Q: The target is a DUF4214 domain-containing protein from Myxococcia: MTRLLLLCALAAACTTTYDYDPTSVGDAEGGDRAPRSKSSSQFLRGVYADLLGRTPQTYDFTLQVNGVTQFTLPLDEQAQLVTVLDGIGDPLPMRNLLVNGLLHSTEVAIPDKASVADPAAYVRKQFTGLLGRDPNVYELQAFTDAWARDPAVNPRTVIRAIVASREYQSQ

The starting minibinder is: ELKALLEYLKKQGGSEAMEEIYELFEKELDKVSDEEERRRLIRRLIRIMIIMFFFFRRFGRRRRWW

Predicted structure:
Amino acid sequence: MTRLLLLCALAAACTTTYDYDPTSVGDAEGGDRAPRSKSSSQFLRGVYADLLGRTPQTYDFTLQVNGVTQFTLPLDEQAQLVTVLDGIGDPLPMRNLLVNGLLHSTEVAIPDKASVADPAAYVRKQFTGLLGRDPNVYELQAFTDAWARDPAVNPRTVIRAIVASREYQSQ
Amino acid sequence: ELKALLEYLKKQGGSEAMEEIYELFEKELDKVSDEEERRRLIRRLIRIMIIMFFFFRRFGRRRRWW
């Protein structure tokens, strides 16, 4: 069972670049004046541009077992990740997980916390880069206080918090 | 089914983030009572879990992240 499951799973992931599911509908859209969530495609392109400085690309998927290549197939990064983001009704949890993965990519230049001499300037830079505005006094105070107080607060958590905000997730 | 896939993927060097994905998927499955709708959801979630497994291997630096 495990070997059959792996083979079926790999075939589904590798050979179906575009997984068309009739229940794969974009983000919920309000028909009124309420702010609308970005579609999965809009969000994906935005975070790739904002965090990686590029668009999603096609990559060769290679499975190796004990250093021996079993399969190599092209993967369409856009199609695969849109499938992920559209896969459940509320896209926010998967969006957050994807962003966490990107922030640990070697393609993203994230400074060490200790190398940031001016946390307030860093926070302002991230707000302008991601939201197109400066933080207000409350936002800046909250981030800089957390930065000083909590060793778990660092450049990645700052970016993650901004990207997770309703403002970033909305059009 | 999802649990068996999760355990297999962890043996293949999967990220600890896969546990978080599994927990999210279990919550989504608990919302669906119709058996046919549940089966469609399971198939979709299996596909997503596999995609995320390869995404984490490609981009992850083997650090804990959340």
């Amino acid at each position: 069972m495990t070997r059959l499951l792996l083979l079926c799973a790999l075939a589904a992931a590798c050979t179906t670049t575009y997984d068309y599911d009739p229940t794969s509908v974009g983000d919920a859209e309000g028909g009124d004046r309420a702010p609308r969530s970005k579609s999965s495609s809009q969000f994906l392109r935005g975070v790739y541009a904002d965090l990686l400085g590029r668009t999603p690309q096609t990559y060769d998927f290679t499975l190796q077992v004990n250093g021996v290549t079993q399969f190599t197939l092209p993967l369409d990064e856009q199609a695969q990740l849109v499938t992920v983001l559209d896969g459940i009704g509320d896209p926010l949890p998967m969006r957050n997980l994807l962003v966490n993965g990107l922030l640990h990519s070697t393609e993203v230049a994230i400074p060490d916390k200790a190398s940031v001499a001016d946390p307030a300037a860093y926070v302002r830079k991230q707000f302008t880069g991601l939201l197109g505005r400066d933080p207000n006094v409350y936002e800046l105070q909250a981030f800089t206080d957390a930065w000083a107080r909590d060793p778990a607060v660092n450049p990645r958590t700052v970016i993650r918090a901004i990207v997770a905000s309703r403002e970033y997730q909305s059009q | 089914e999802l649990k068996a896939l999760l355990e297999y993927l962890k043996k293949q060097g999967g990220s600890e983030a896969m546990e978080e994905i599994y927990e999210l998927f279990e919550k989504e499955l608990d919302k669906v009572s119709d058996e046919e709708e549940r089966r469609r959801l399971i198939r979709r979630l299996i596909r997503i879990m596999i995609i995320m497994f390869f995404f984490f291997r490609r981009f992850g630096r083997r650090r804990r992240w959340w």

Every structure and binding effect discussed here is predicted by computation, not measured.

The first trial makes two replacements in the binder, I21V in helix 2 and F55W in helix 3. How does it fare?

A: It ranks higher and becomes the working design. W55 keeps the phenylalanine's contacts with target L81, L98, G101 and L102, and adds hydrogen bonding with Y48 and E77. V21, like the isoleucine, only grazes the target. The pose shifts, bringing binder W66 against target L97 and N100 and taking binder L24 off target I88. Tryptophan's broad ring and polar NH plausibly suit this partly polar site, though neither replacement is tested alone.

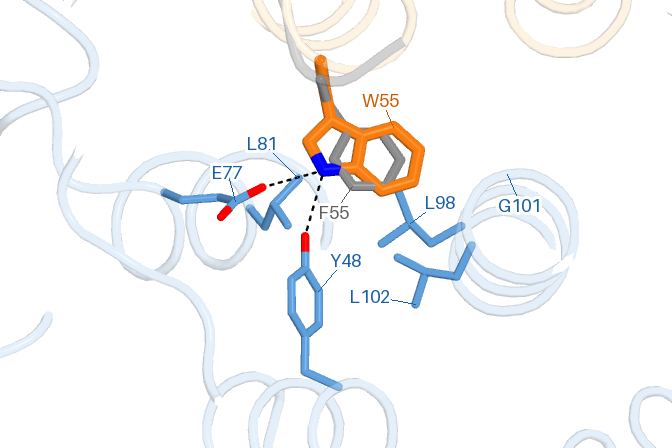
F55W, with the old side chain gray, the new one orange, and target Y48, E77, L81, L98, G101 and L102 blue. Only one of the repeated predictions is pictured each time, with dashes for its possible hydrogen bonds; only those that persist from model to model count as bonds in the text.

Q: What about W66F, at the end of the binder's tail?

A: The ranking hardly moves, so W66 stays. The pose shifts, and the smaller ring gives up target L97 and N100 without finding a lasting partner. Those tail contacts apparently contribute little.

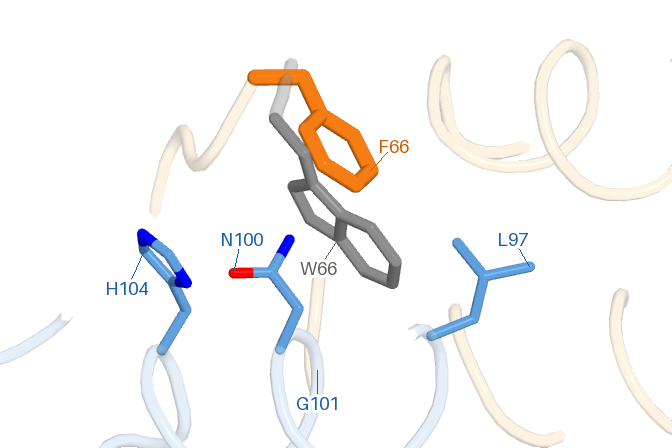
W66F beside target L97, N100, G101 and H104.

Q: And Y8Q in helix 1, together with W55Y?

A: The pair is computed to be unfavorable and is dropped. Position 8 loses only a faint touch on target T2. In a shifted pose, Y55 lies against target E77, Q80 and L81 and hydrogen-bonds to Q80, but lacks tryptophan's bonds to Y48 and E77 and its reach to L98, G101 and L102. Binder F59 picks up some of that surface, seemingly without making up the loss.

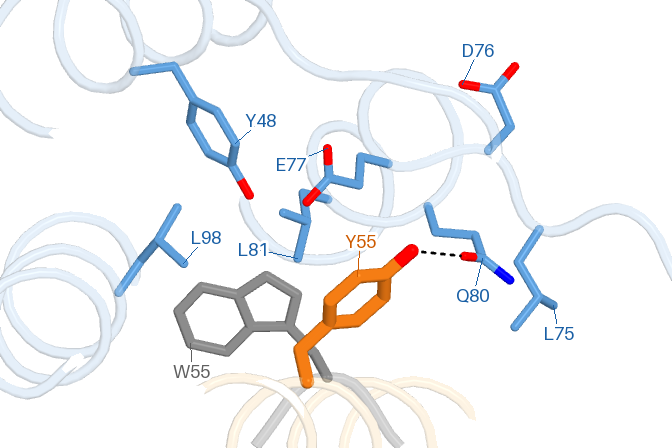
W55Y among target residues including Y48, E77, Q80, L81 and L98.

Q: What does R47Q do in helix 3?

A: It ranks far lower, and the working design stands. R47 only brushes target T15 and T83, yet the glutamine variant cannot be placed reliably on the target. The replacement removes a positive charge, but the contacts don't explain so large a fall.

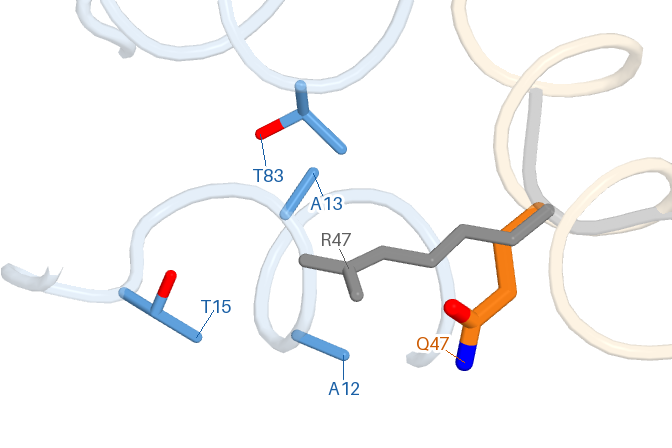
R47Q overlaid on the earlier pose, near target A12, A13, T15 and T83.

Q: Suppose the replacement is R47K, along with R64D in the tail?

A: That is computed to be about neutral and isn't kept. K47 still skims target T83, while D64 loses arginine's slight contact with target H104. Since lysine is tolerated where glutamine is not, positive charge at binder position 47 may matter, though the second replacement clouds the comparison.

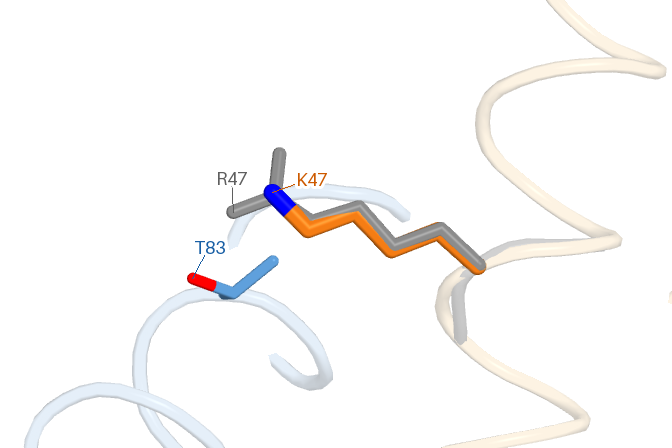
R47K near target T83, with the old binder overlaid on the new pose.

Q: How does W55Y do by itself?

A: It is computed to be strongly unfavorable, so W55 remains. No dependable pose emerges. Tyrosine is also aromatic and can donate a hydrogen bond, but probably lacks the shape to span the target's leucines while engaging Y48 and E77. Why the fall is milder alongside Y8Q is unclear from the contacts.

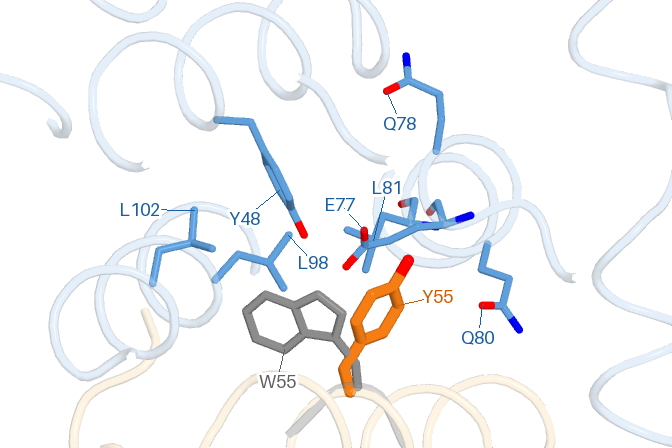
W55Y overlaid on the earlier pose, with target residues including Y48, E77, L81, L98 and L102.

Q: What happens with I48L, in helix 3?

A: The design ranks lower and is set aside. I48 rests on target V84 and G87, whereas leucine meets V84 and L97, with the binder in a different pose. The two side chains are equal in size, so isoleucine's branch near the backbone may better fit the surface around target G87.

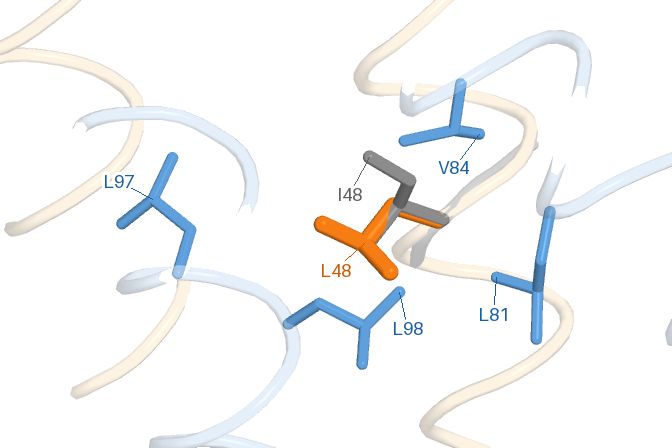
I48L with target L81, V84, L97 and L98, the old binder overlaid on the new pose.

Q: And F25L, in helix 2?

A: This replacement is computed to be favorable and joins the working design. F25 touches target I88 and M94; leucine keeps only I88. Elsewhere, binder E28 gains a hydrogen bond to the backbone of target G89, and binder W66 leaves target L97. The smaller side chain may let helix 2 settle better against that target loop.

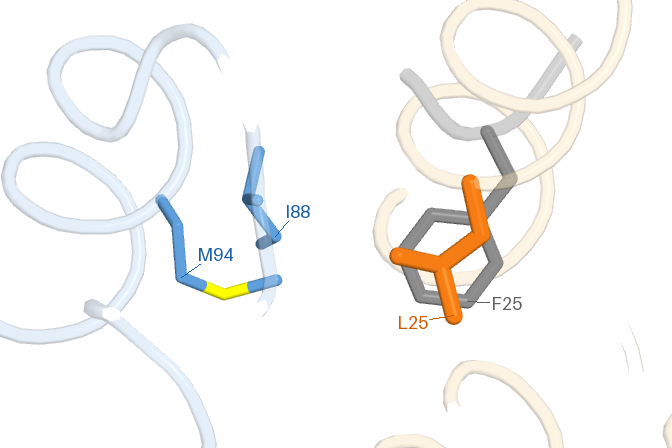
F25L next to target I88 and M94.

Q: What comes of L24I, next door?

A: It ranks higher and is carried forward. Isoleucine covers the same nonpolar patch as leucine: target P93, M94 and L97. The gains appear elsewhere, as binder V21 and F56 close against target L97 and binder E28 hydrogen-bonds to the backbone of target D90. Moving the branch point seems to improve how the neighbors sit.

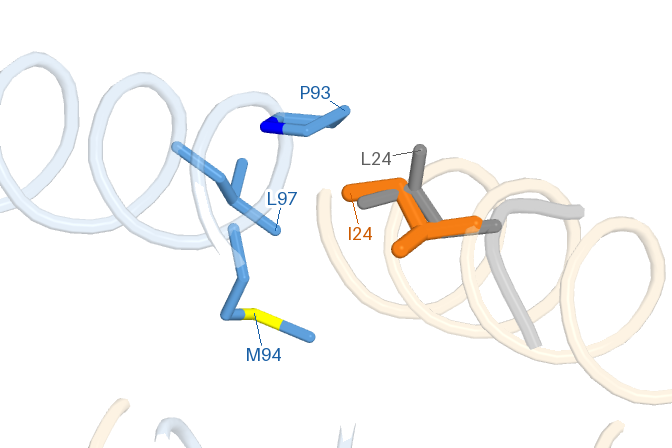
L24I against target P93, M94 and L97.

Q: How about G60L, just past helix 3?

A: There is no real change in rank, and G60 stays. Leucine reaches target H104, where glycine has no lasting contact, but binder I24 loses touch with target L97. The gain and loss may cancel, or both may be minor.

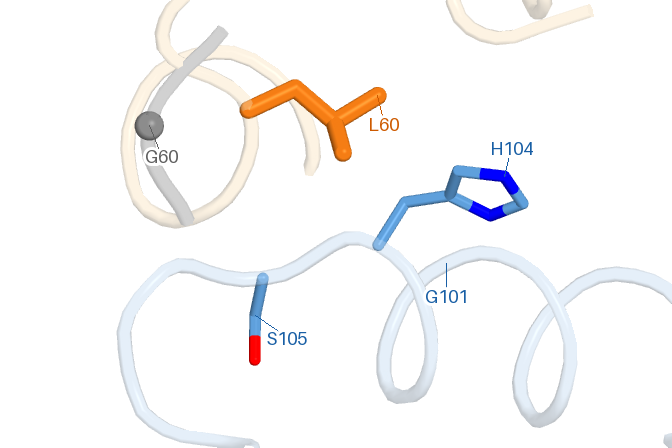
G60L near target G101, H104 and S105, with the old binder overlaid on the new pose.

Q: What is the result of W55K with the tail replacement R62N?

A: The pair ranks far lower and is discarded. The variant has no trustworthy pose. Binder R62 has no regular partner to lose, while W55 sits among target L81, L98 and L102 and bonds to Y48 and E77. Lysine could in principle pair with E77, but cannot supply a broad ring. That makes W55K the likelier cause, although the trial doesn't isolate it.

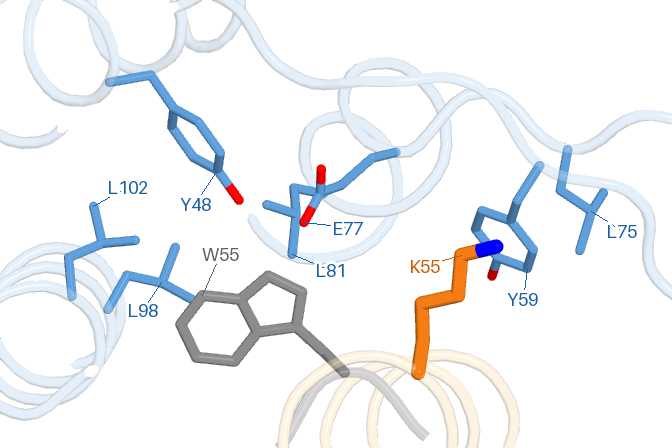
W55K overlaid on the earlier pose, among target residues including Y48, E77, L81, L98 and L102.

Q: And R62F alone?

A: It comes out about level, leaving the working design as it is. Unlike arginine, phenylalanine settles against target G101 and H104. As with G60L, extra contact around H104 appears to earn little.

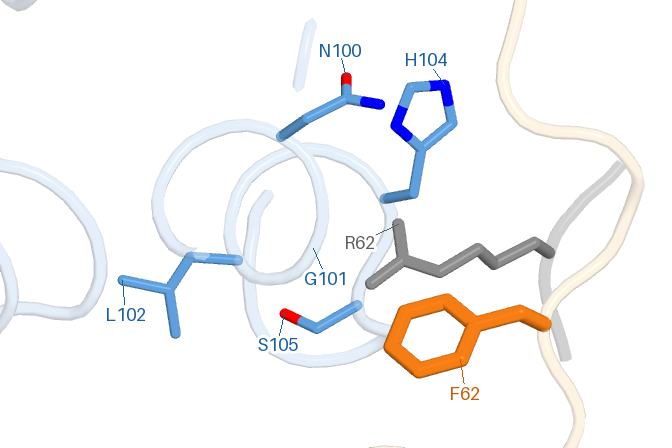
R62F beside target N100, G101, L102, H104 and S105.

Q: What about I24D in helix 2 with R58Y in helix 3?

A: Together they are computed to be highly unfavorable, and neither is kept. The pose is too uncertain to read new contacts from. Aspartate would put a charge on the nonpolar patch of target P93, M94 and L97. Tyrosine would remove the salt bridge to target E77 that R58 makes while lying along target Y59. Either could account for the fall.

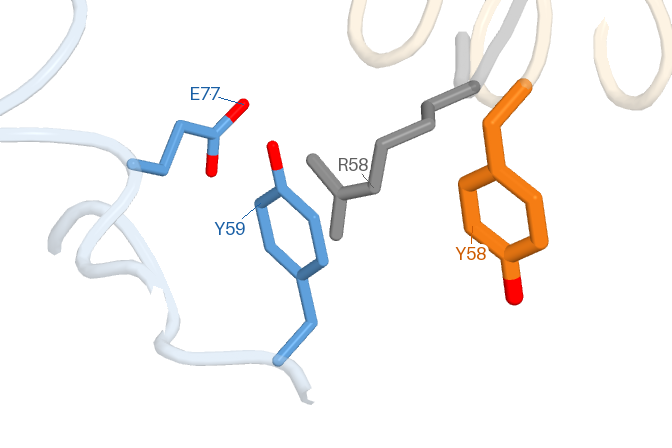
R58Y overlaid on the earlier pose, with target Y59 and E77.

Q: How do M52L and R58S fare, both in helix 3?

A: They rank lower, so the working design holds. Leucine keeps methionine's contacts with target V84 and M94 but misses L98. Serine still touches target Y59 but cannot form the salt bridge with E77. The pose shifts, and binder F59 gains target G101. Both replacements shorten a side chain, and lost reach or lost charge could be responsible.

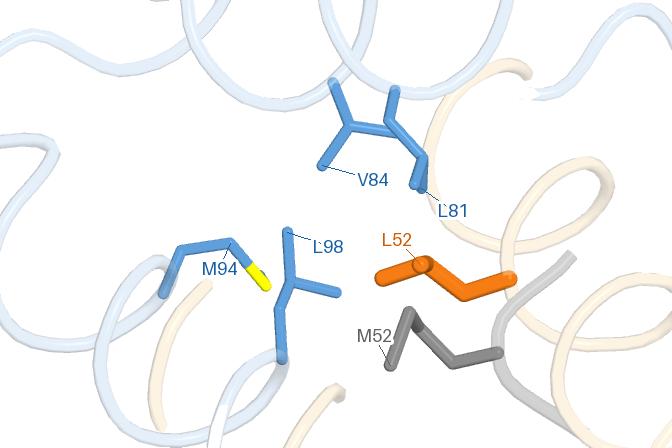
M52L amid target L81, V84, M94 and L98.

Q: And R44Q with R58V, on the same helix?

A: This combination ranks far lower and is not adopted. Its placement on the target is unresolved. In the working design, R44 leans on target G87 and hydrogen-bonds to its backbone, while R58 pairs with target E77. Changing both arginines may loosen both ends of the helix's contact face, but their shares can't be separated.

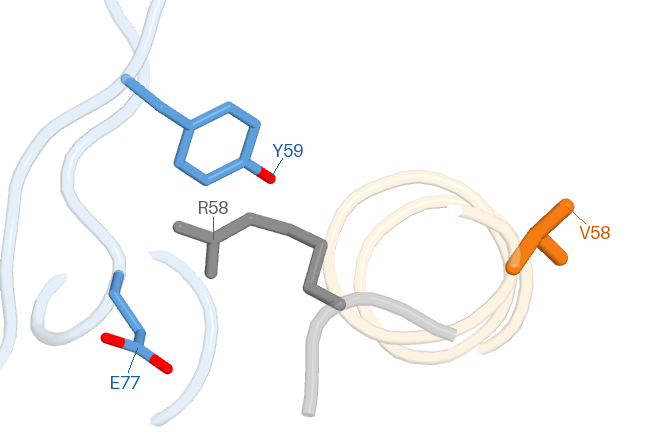
R58V overlaid on the earlier pose, beside target Y59 and E77.

Q: What does F56I do, also in helix 3?

A: Its computed effect is roughly neutral, and F56 is retained. Phenylalanine reaches target L97, while isoleucine makes no persistent contact. Binder E20, V21 and I24 also cover L97, which may make the ring dispensable.

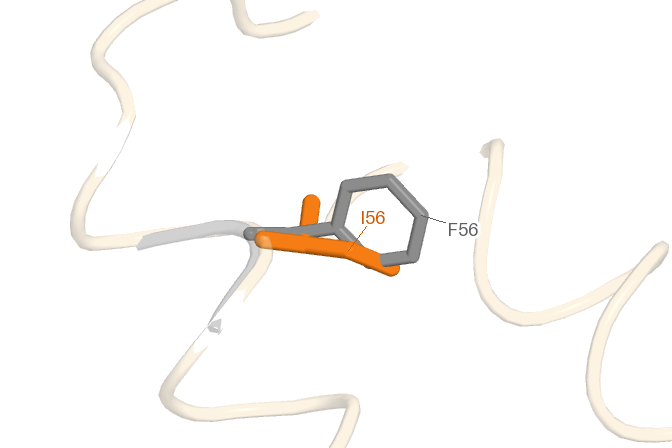
F56I with the old binder overlaid on the new pose and no target residue near enough to draw.

Q: And R62E, in the tail?

A: The rank is essentially unchanged, so R62 stays. Neither side chain holds a contact with the target, which probably explains why even reversing the charge is tolerated.

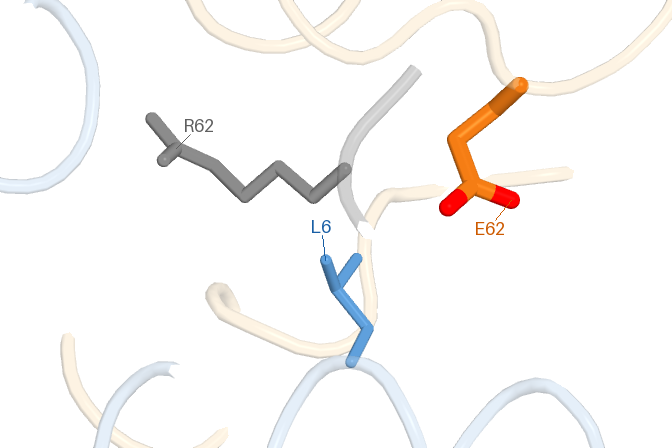
R62E with target L6, the old binder overlaid on the new pose.

Q: Which design is best overall?

A: The one carrying I21V, L24I, F25L and F55W. It ranks far higher than the start, and its interface is predicted with confidence. Its sequence is: ELKALLEYLKKQGGSEAMEEVYEILEKELDKVSDEEERRRLIRRLIRIMIIMFFWFRRFGRRRRWW

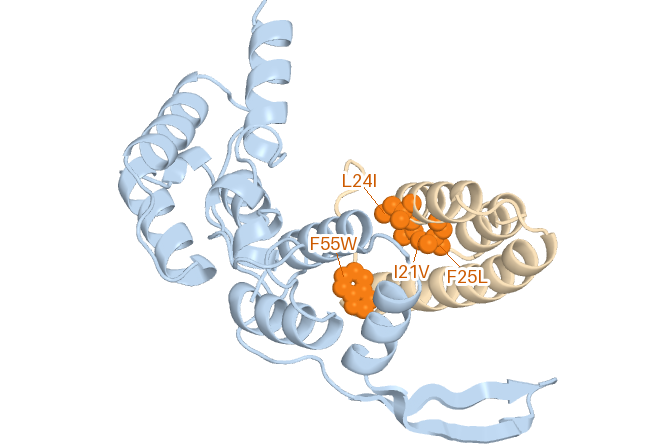
The final complex, with the target pale blue, the binder pale orange, and side chains that differ from the start as orange spheres.

Q: What does this target want from a binder?

A: The predictions favor a closely fitted nonpolar face on helices 2 and 3, edged with polar contacts. The clearest preference is for tryptophan at binder position 55, spanning target L81, L98 and L102 while hydrogen-bonding with Y48 and E77. Isoleucine is preferred to leucine at binder positions 48, over target V84 and G87, and 24, over target P93, M94 and L97. Leucine is preferred to phenylalanine at 25, where it may help binder E28 reach the backbone of target G89 and D90.

They also favor keeping binder M52 for its reach, R58 for its salt bridge with target E77, and R44 for its bond to target G87, although that evidence comes from paired replacements. A positive side chain seems preferred at binder position 47.

They argue against tyrosine at 55 and glutamine at 47, and, less directly, against putting a charge at 24 or 55. The ring at binder position 56 and the tail positions 60, 62, 64 and 66 look tolerant of change, with little predicted benefit from extra tail contacts.